# Mutations at the interface of a minibinder and a secreted protein

The target is a secreted protein.

Target sequence: MVRLRSALLALLTAAACVALPGSWASASPGDTATMCSSSLTPSGWVDVQWWNSWACGTTFNPNMKKIQQVSGMPIGSTVNACASTLPPAGWVQVNRFYSGACQYSAVPSHDPNTWTIKRVS

Starting binder sequence: NEIERIFEIIKRIFSEIYQSMMDSYHDEIQENLNDPDLAEKLAKKMQRTMILFSTIDKIIVAELEELDKQQ

In silico complex, binder last:
Amino acid sequence: MVRLRSALLALLTAAACVALPGSWASASPGDTATMCSSSLTPSGWVDVQWWNSWACGTTFNPNMKKIQQVSGMPIGSTVNACASTLPPAGWVQVNRFYSGACQYSAVPSHDPNTWTIKRVS
Amino acid sequence: NEIERIFEIIKRIFSEIYQSMMDSYHDEIQENLNDPDLAEKLAKKMQRTMILFSTIDKIIVAELEELDKQQ
Repeated sequence: MVRLRSALLALLTAAACVALPGSWASASPGDTATMCSSSLTPSGWVDVQWWNSWACGTTFNPNMKKIQQVSGMPIGSTVNACASTLPPAGWVQVNRFYSGACQYSAVPSHDPNTWTIKRVS
Repeated sequence: NEIERIFEIIKRIFSEIYQSMMDSYHDEIQENLNDPDLAEKLAKKMQRTMILFSTIDKIIVAELEELDKQQ
């Protein structure tokens, strides 16, 4: 009786810990994390790298992304963000270029896929 | 063999469509940067479309693996 209720609470707690909303909300400016591309990038973060990982399933195109919290970074900060995310409010694009780090497709392309973004407000 | 050639063609076409879709989103977002609400909606739609293409990608790879087992 007690063991069954404890097991159910542990499962809910483990699921809450894995999907804990505060893990990204409590991150410091400039912190990075990784996530599968199957979920949207959280507000206040930008994508900074893509690659293929079997941890996200077996796919032809890259399926894992590194994200970086840019919310709260000082005015004047710059980040090279992948074109798979929009610069947040207060940030502007100051350059566009191609980077292999931001290749989200397995087909080679020379088209710009990276933005240097700068916080101006 | 013929099955492998067909799948290479399918992967190429799929990836070219994916790249073309991304280019179209980038153009539309760049044209609308002065409207932050619209630019954000477009960027979210772009990421949702990337998620859909990732799902289709998994299906293509799974079907190729299944056909290889039948040889």

All structures and outcomes described here are predictions, and none rests on a binding measurement.

## The binder's helices against the target's loops

The first design makes Q19K in helix 1 of the binder, where the glutamine rests against target S109. The mutation is favored by the calculation and enters the working design. K19 keeps the S109 contact, reaches target V107 and forms a salt bridge with target D111. The positive charge probably helps, especially since the binder otherwise places its own negative D23 close to D111.

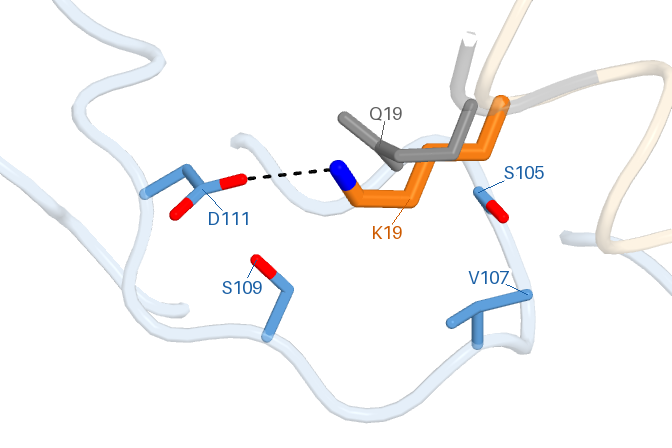
Q19K beside target S105, V107, S109 and D111, with the old side chain in gray, the new one in orange and target residues in blue. Dashes in these pictures mark polar contacts in a single prediction; the description keeps to bonds found in a majority of the models.

In helix 2, S54N replaces a serine that hydrogen bonds to target S37. This design outperforms the working design in silico, and N54 is carried forward. The asparagine bonds to the same target residue, so the contacts do not explain the gain.

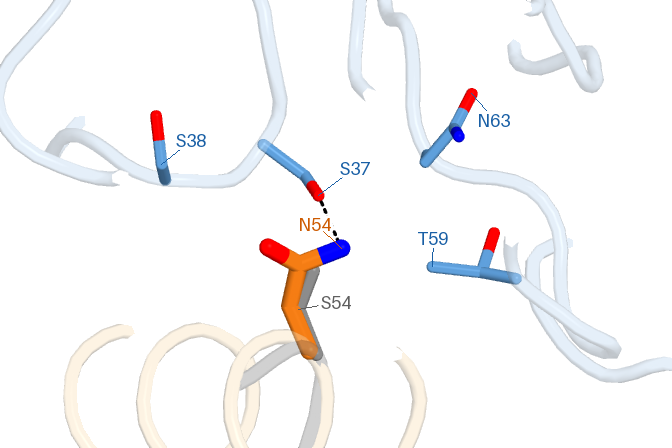
S54N near target S37, S38, T59 and N63, with the old binder laid onto the new pose.

K58A shortens a helix 2 lysine that lies against target T59. The design comes out behind in the prediction, so K58 stays. Alanine only grazes target T58 and T59, which suggests that the lysine's long aliphatic stem provides useful packing that a methyl group cannot.

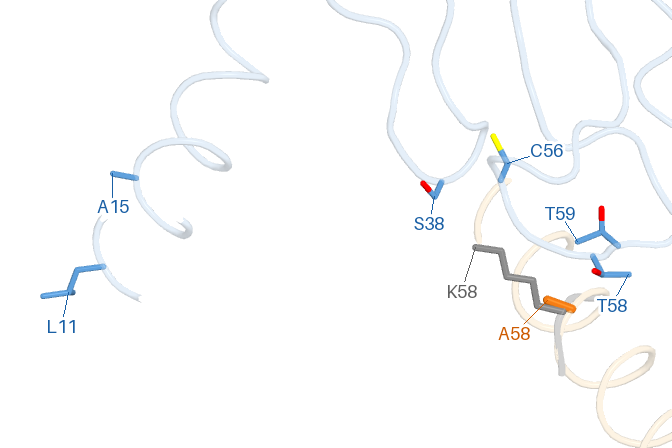
K58A with target S38, C56, T58 and T59.

Binder R48, also in helix 2, packs against target L40 and is next mutated in R48L. The calculation finds little to choose between the two, and arginine is retained. Leucine covers L40 as well. Across the design, binder I60 and V61 gain contact with target F60 while binder S15 loses it. The arginine's carbon chain seems to serve L40 about as well as a fully hydrophobic side chain.

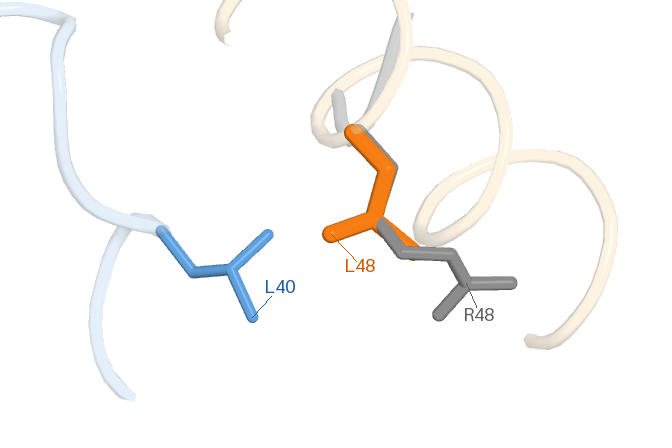
R48L beside target L40.

One helical turn earlier, K44Q alters a lysine that only brushes target L40. The prediction is essentially unchanged, and the mutation is not adopted. Glutamine stays just as loosely in touch with L40, so the charge at this peripheral position appears to matter little.

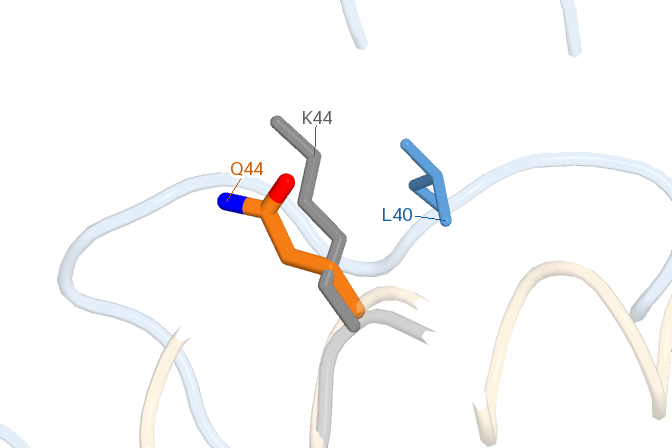
K44Q beside target L40.

## Helix 1 along target Y104 and Q93

M22Q puts a polar amide in place of the helix 1 methionine that leans on target Y104. It performs on a par with the working design in silico, and M22 remains. Q22 still packs against Y104 and adds a hydrogen bond to its backbone. However, binder Y18 loses target S105, binder M50 loses target S84, and the bond from binder N54 to target S37 disappears. These losses may offset the new bond.

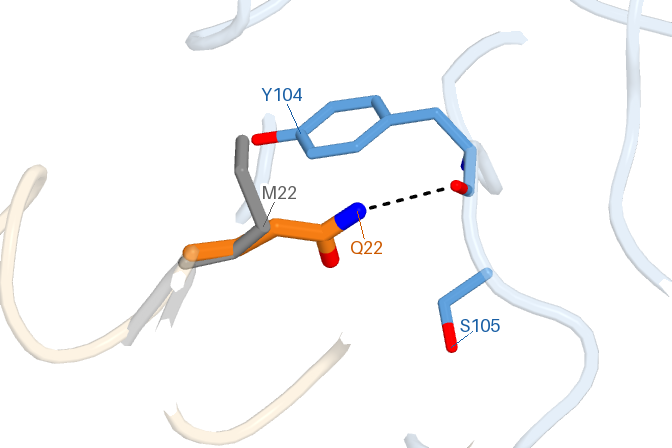
M22Q with target Y104 and S105.

Further along helix 1, I29E introduces an acid where isoleucine makes only slight contact with target L86. The calculation strongly disfavors it, and it is dropped. E29 packs against L86 and hydrogen bonds to target Q93, and binder L42 and M46 also gain contact with L86, although binder Q30 loses target W115. The added contacts do not account for so large a setback. One possibility is the cost of partly burying a carboxylate beside a leucine, and another is that isoleucine supports the binder's own core.

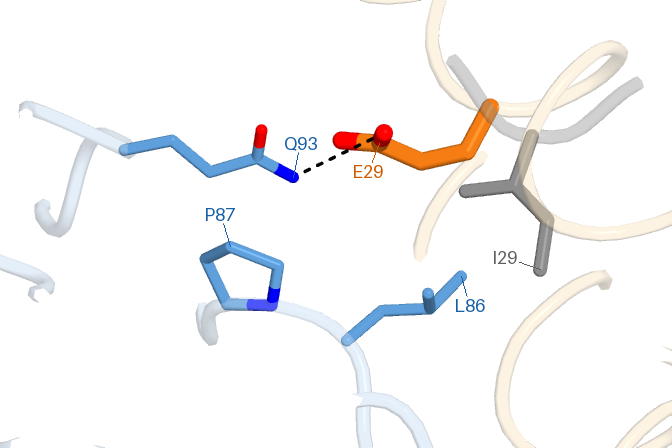
I29E among target L86, P87 and Q93.

The next design combines Q30M/E65K/E66M. Binder Q30 hydrogen bonds to target Q93 and lies against target W115, while in helix 2, E65 skims target T58 and E66 has no lasting target contact. Together the mutations underperform in silico, and none is kept. M30 preserves the W115 packing but loses the bond to Q93, whereas K65 and M66 remain as remote as the residues they replace. The missing hydrogen bond is a plausible cause, though this design does not isolate it.

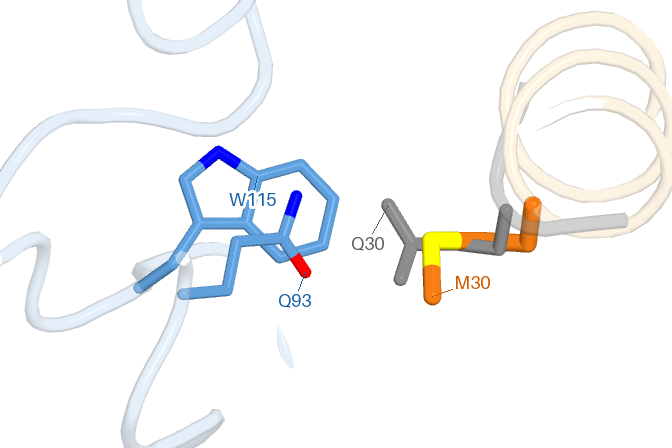
Q30M with target Q93 and W115.

## Contacts spread over both helices

F14M/V61A/A62H changes binder F14 in helix 1, which grazes target N61, and two helix 2 residues: V61, which packs against target T58 and T59, and A62, which has no steady partner on the target. The design falls far behind in the prediction and is set aside. A61 retains T58 but loses T59, neither M14 nor H62 engages the target consistently, and binder S15 no longer hydrogen bonds to target N61. Thinner packing at position 61 could be responsible, as could the loss of an aromatic ring that may brace the binder's helices.

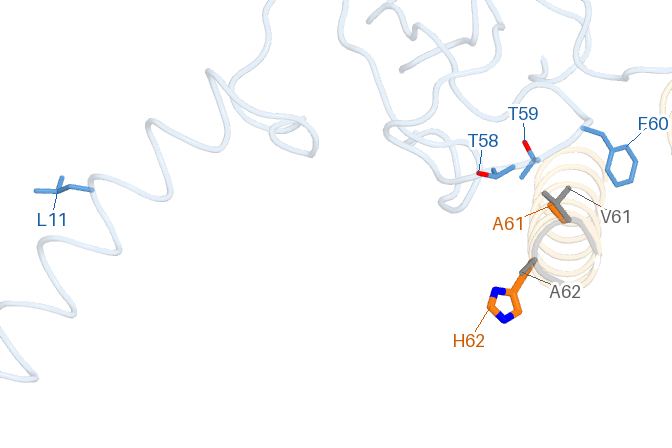
V61A/A62H near target T58, T59 and F60.

In F14N/A39G/M50S, binder F14 is replaced again, along with A39, which lightly touches target L86, and M50, which sits against target W50, S84 and Y104. This combination is heavily disfavored by the calculation, leaving the working design as it is. S50 only just reaches target W50, N14 makes no steady contact, and G39 stays at the edge of L86. Binder Q47 also loses its hydrogen bonds to target T41, D47 and the S84 backbone.

Serine probably leaves a gap in the aromatic patch that methionine fills, disturbing the polar network next to it. Glycine can also destabilize a helix, and both designs that remove F14 fare very poorly, so the loss cannot be assigned to M50S alone.

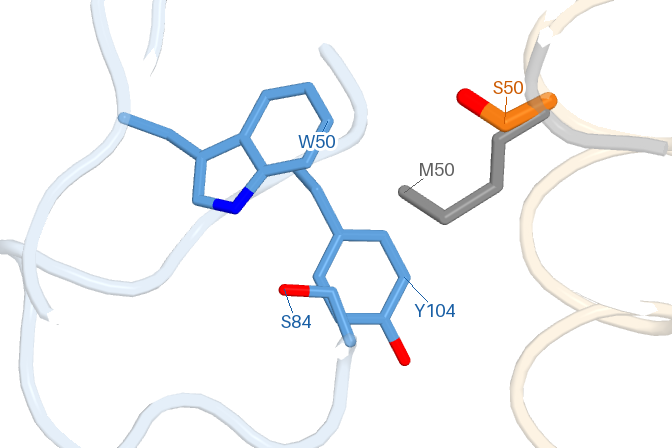
M50S with target W50, S84 and Y104.

H26F/L33Q/E40I includes a helix 1 histidine that packs against target A83 and Y104 and hydrogen bonds to both, to A83 through its backbone. Binder L33, in the connecting loop, grazes target L86 and Q93, and E40, in helix 2, grazes L86. The design underperforms by a wide margin in silico and is not carried forward. F26 packs against target A83, R96, P112 and W115 but loses Y104 and the hydrogen bonds. Q33 and I40 remain marginal, and binder D27 gains a salt bridge to target R96. The site may need a ring that can hydrogen bond, although the other mutations could share the blame.

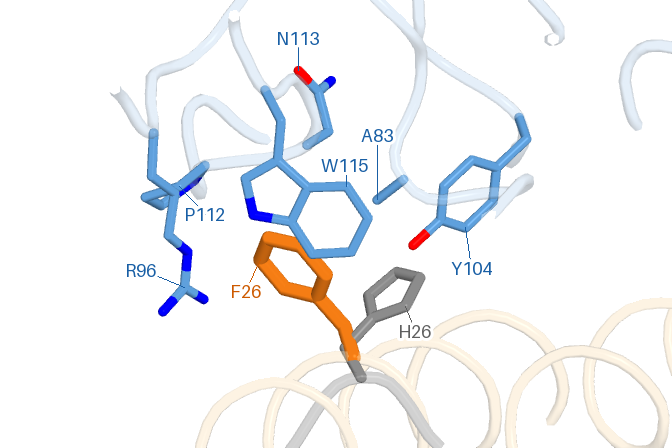
H26F among target A83, R96, Y104, P112 and W115.

## Around target L86

L33Y alone enlarges the binder's loop leucine, with its slight contacts to target L86 and Q93. The result is level with the working design in the prediction, so leucine stays. Tyrosine packs more fully against both target residues, but extra contact at this edge apparently adds little.

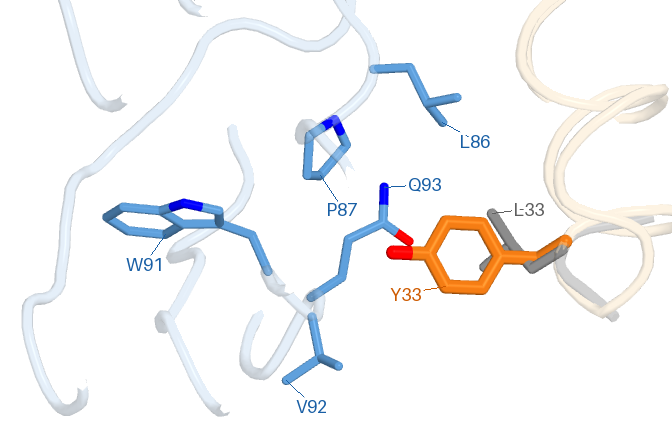
L33Y with target L86, P87, W91 and Q93.

L33M tries a flexible side chain in place of the same loosely touching leucine. The calculation neither favors nor disfavors it, and L33 is again retained. Methionine settles against target L86 but does not engage Q93. Together with the tyrosine result, this suggests that the position tolerates various large, mostly nonpolar residues.

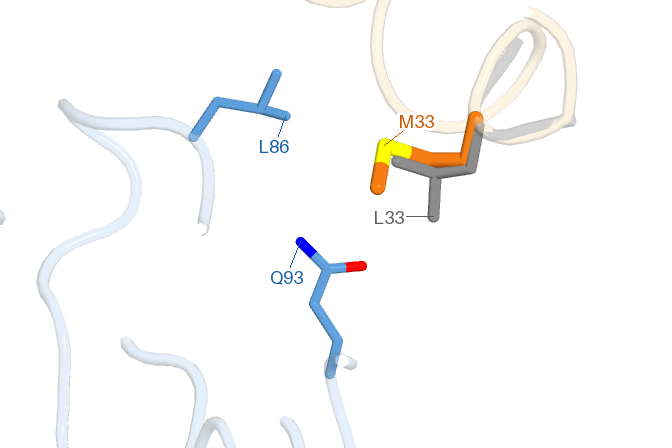
L33M with target L86 and Q93.

M22I/E40R/E65K replaces the binder methionine on target Y104 and the glutamates that skim target L86 and T58. The design comes out ahead in the prediction, and all of its mutations join the working design. I22 keeps the Y104 packing, R40 now lies against L86, and K65 still hardly reaches T58. Binder K19 gains target S105, binder D23 hydrogen bonds to target Y104, and binder H26 bonds to target R96.

Arginine's longer chain may cover L86 better, and isoleucine may help seat helix 1, but no mutation is isolated. E65K also appears in an earlier disfavored combination. The bond from binder N54 to target S37 is lost here, so it seems dispensable.

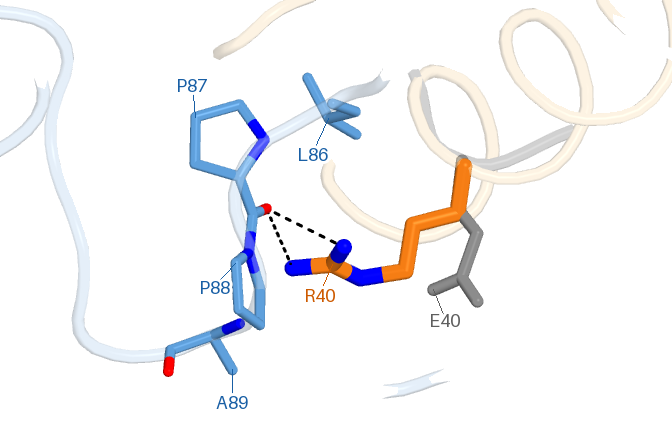
E40R beside target L86, P87, P88 and A89.

## Near target F60, D111 and R96

I60V trims the helix 2 isoleucine that rests on target F60. In silico the design roughly matches the working design, which keeps I60. Valine still packs against the ring, so either branched side chain appears sufficient.

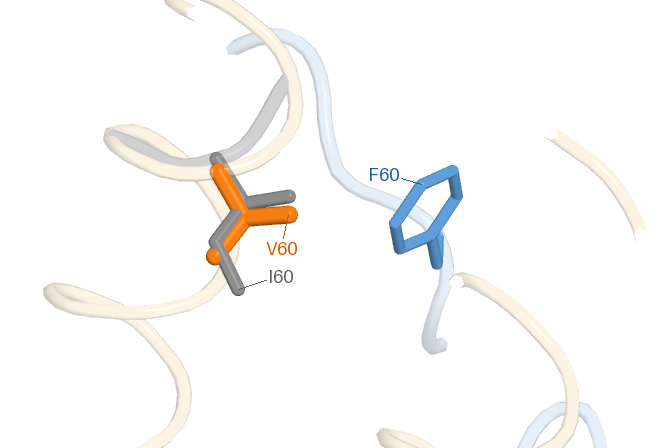
I60V against target F60.

F7I/K19H/K44F alters binder F7, which brushes target F60; K19, which contacts target S105 and V107 and pairs with D111; and K44, which now packs against target L40. The prediction shows no clear difference, and the mutations are not adopted. H19 trades the salt bridge for hydrogen bonds to target Y104, S105, S109 and D111. F44 keeps L40, while I7 has no steady contact. Binder H26 loses its bonds to target R96 and W115, so gains and losses along helix 1 may cancel.

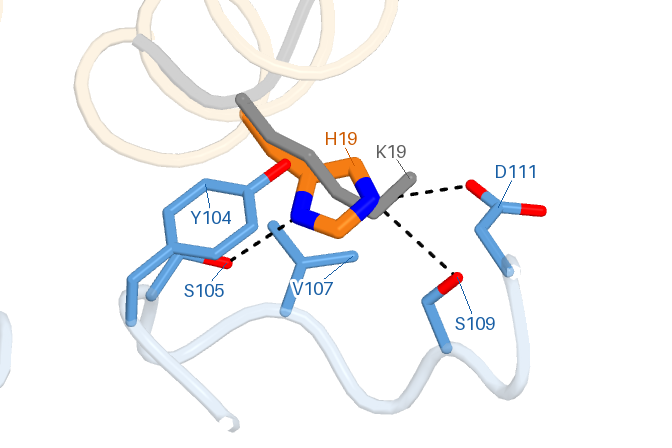
K19H among target Y104, S105, V107, S109 and D111.

D27N removes the charge from a helix 1 aspartate that barely reaches target R96. The calculation treats it as neutral, and D27 stays. Asparagine is similarly distant from R96, suggesting that the nearby opposite charges contribute little in this pose.

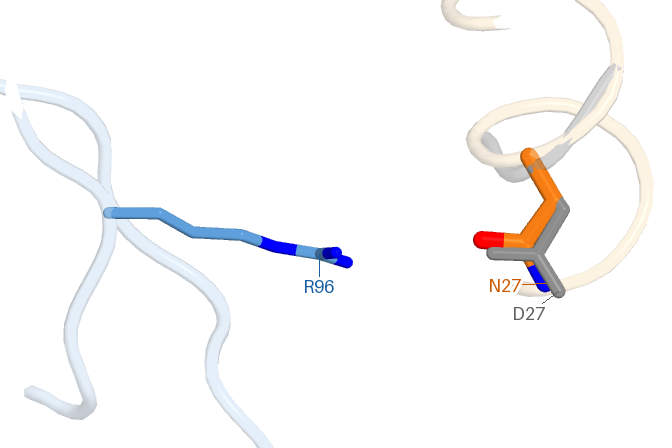
D27N beside target R96.

## The interface as a whole

The best design carries Q19K/M22I/E40R/S54N/E65K. It comes out far ahead of the starting binder in the prediction, and its interface is modelled with confidence.

Final binder sequence: NEIERIFEIIKRIFSEIYKSMIDSYHDEIQENLNDPDLARKLAKKMQRTMILFNTIDKIIVAELKELDKQQ

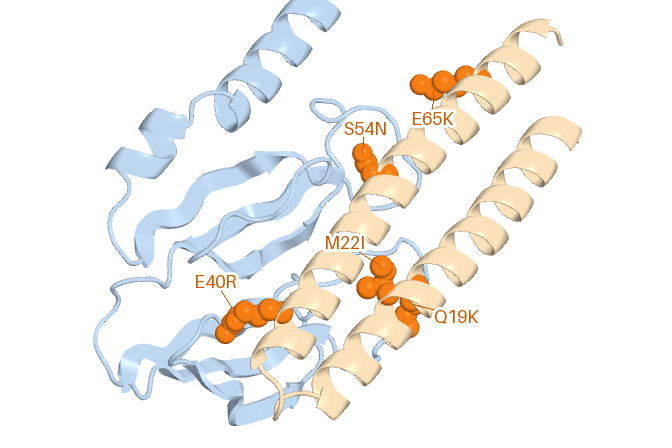
The whole final complex, with the target in pale blue, the binder in pale orange and side chains that differ from the start as orange spheres.

On helix 1, the predictions favor a lysine at binder position 19 to pair with target D111, and a side chain at 22 that packs against target Y104. They also favor keeping binder H26 near target A83, R96 and W115, and binder Q30 bonded to target Q93, though the evidence for both comes from combined mutations.

On helix 2, the favored designs fill the target's W50/S84/Y104 patch with a large nonpolar residue, binder M50, and place asparagine at 54. Binder K58 and V61 cover target T59, and R40 lies against target L86. Binder Q47 bonds to target T41, D47 and S84, and binder D57 to target F60 and N61. Neither is mutated here, so their importance is inferred from contacts alone. Binder positions 27, 33, 44, 48 and 60 tolerate the single mutations tried.

The predictions argue against glutamate at binder position 29 and alanine at 58 and, less directly, against replacing F14 or shrinking M50 or V61. They favor preserving the existing packing and hydrogen bonds over simply adding contacts at the rim.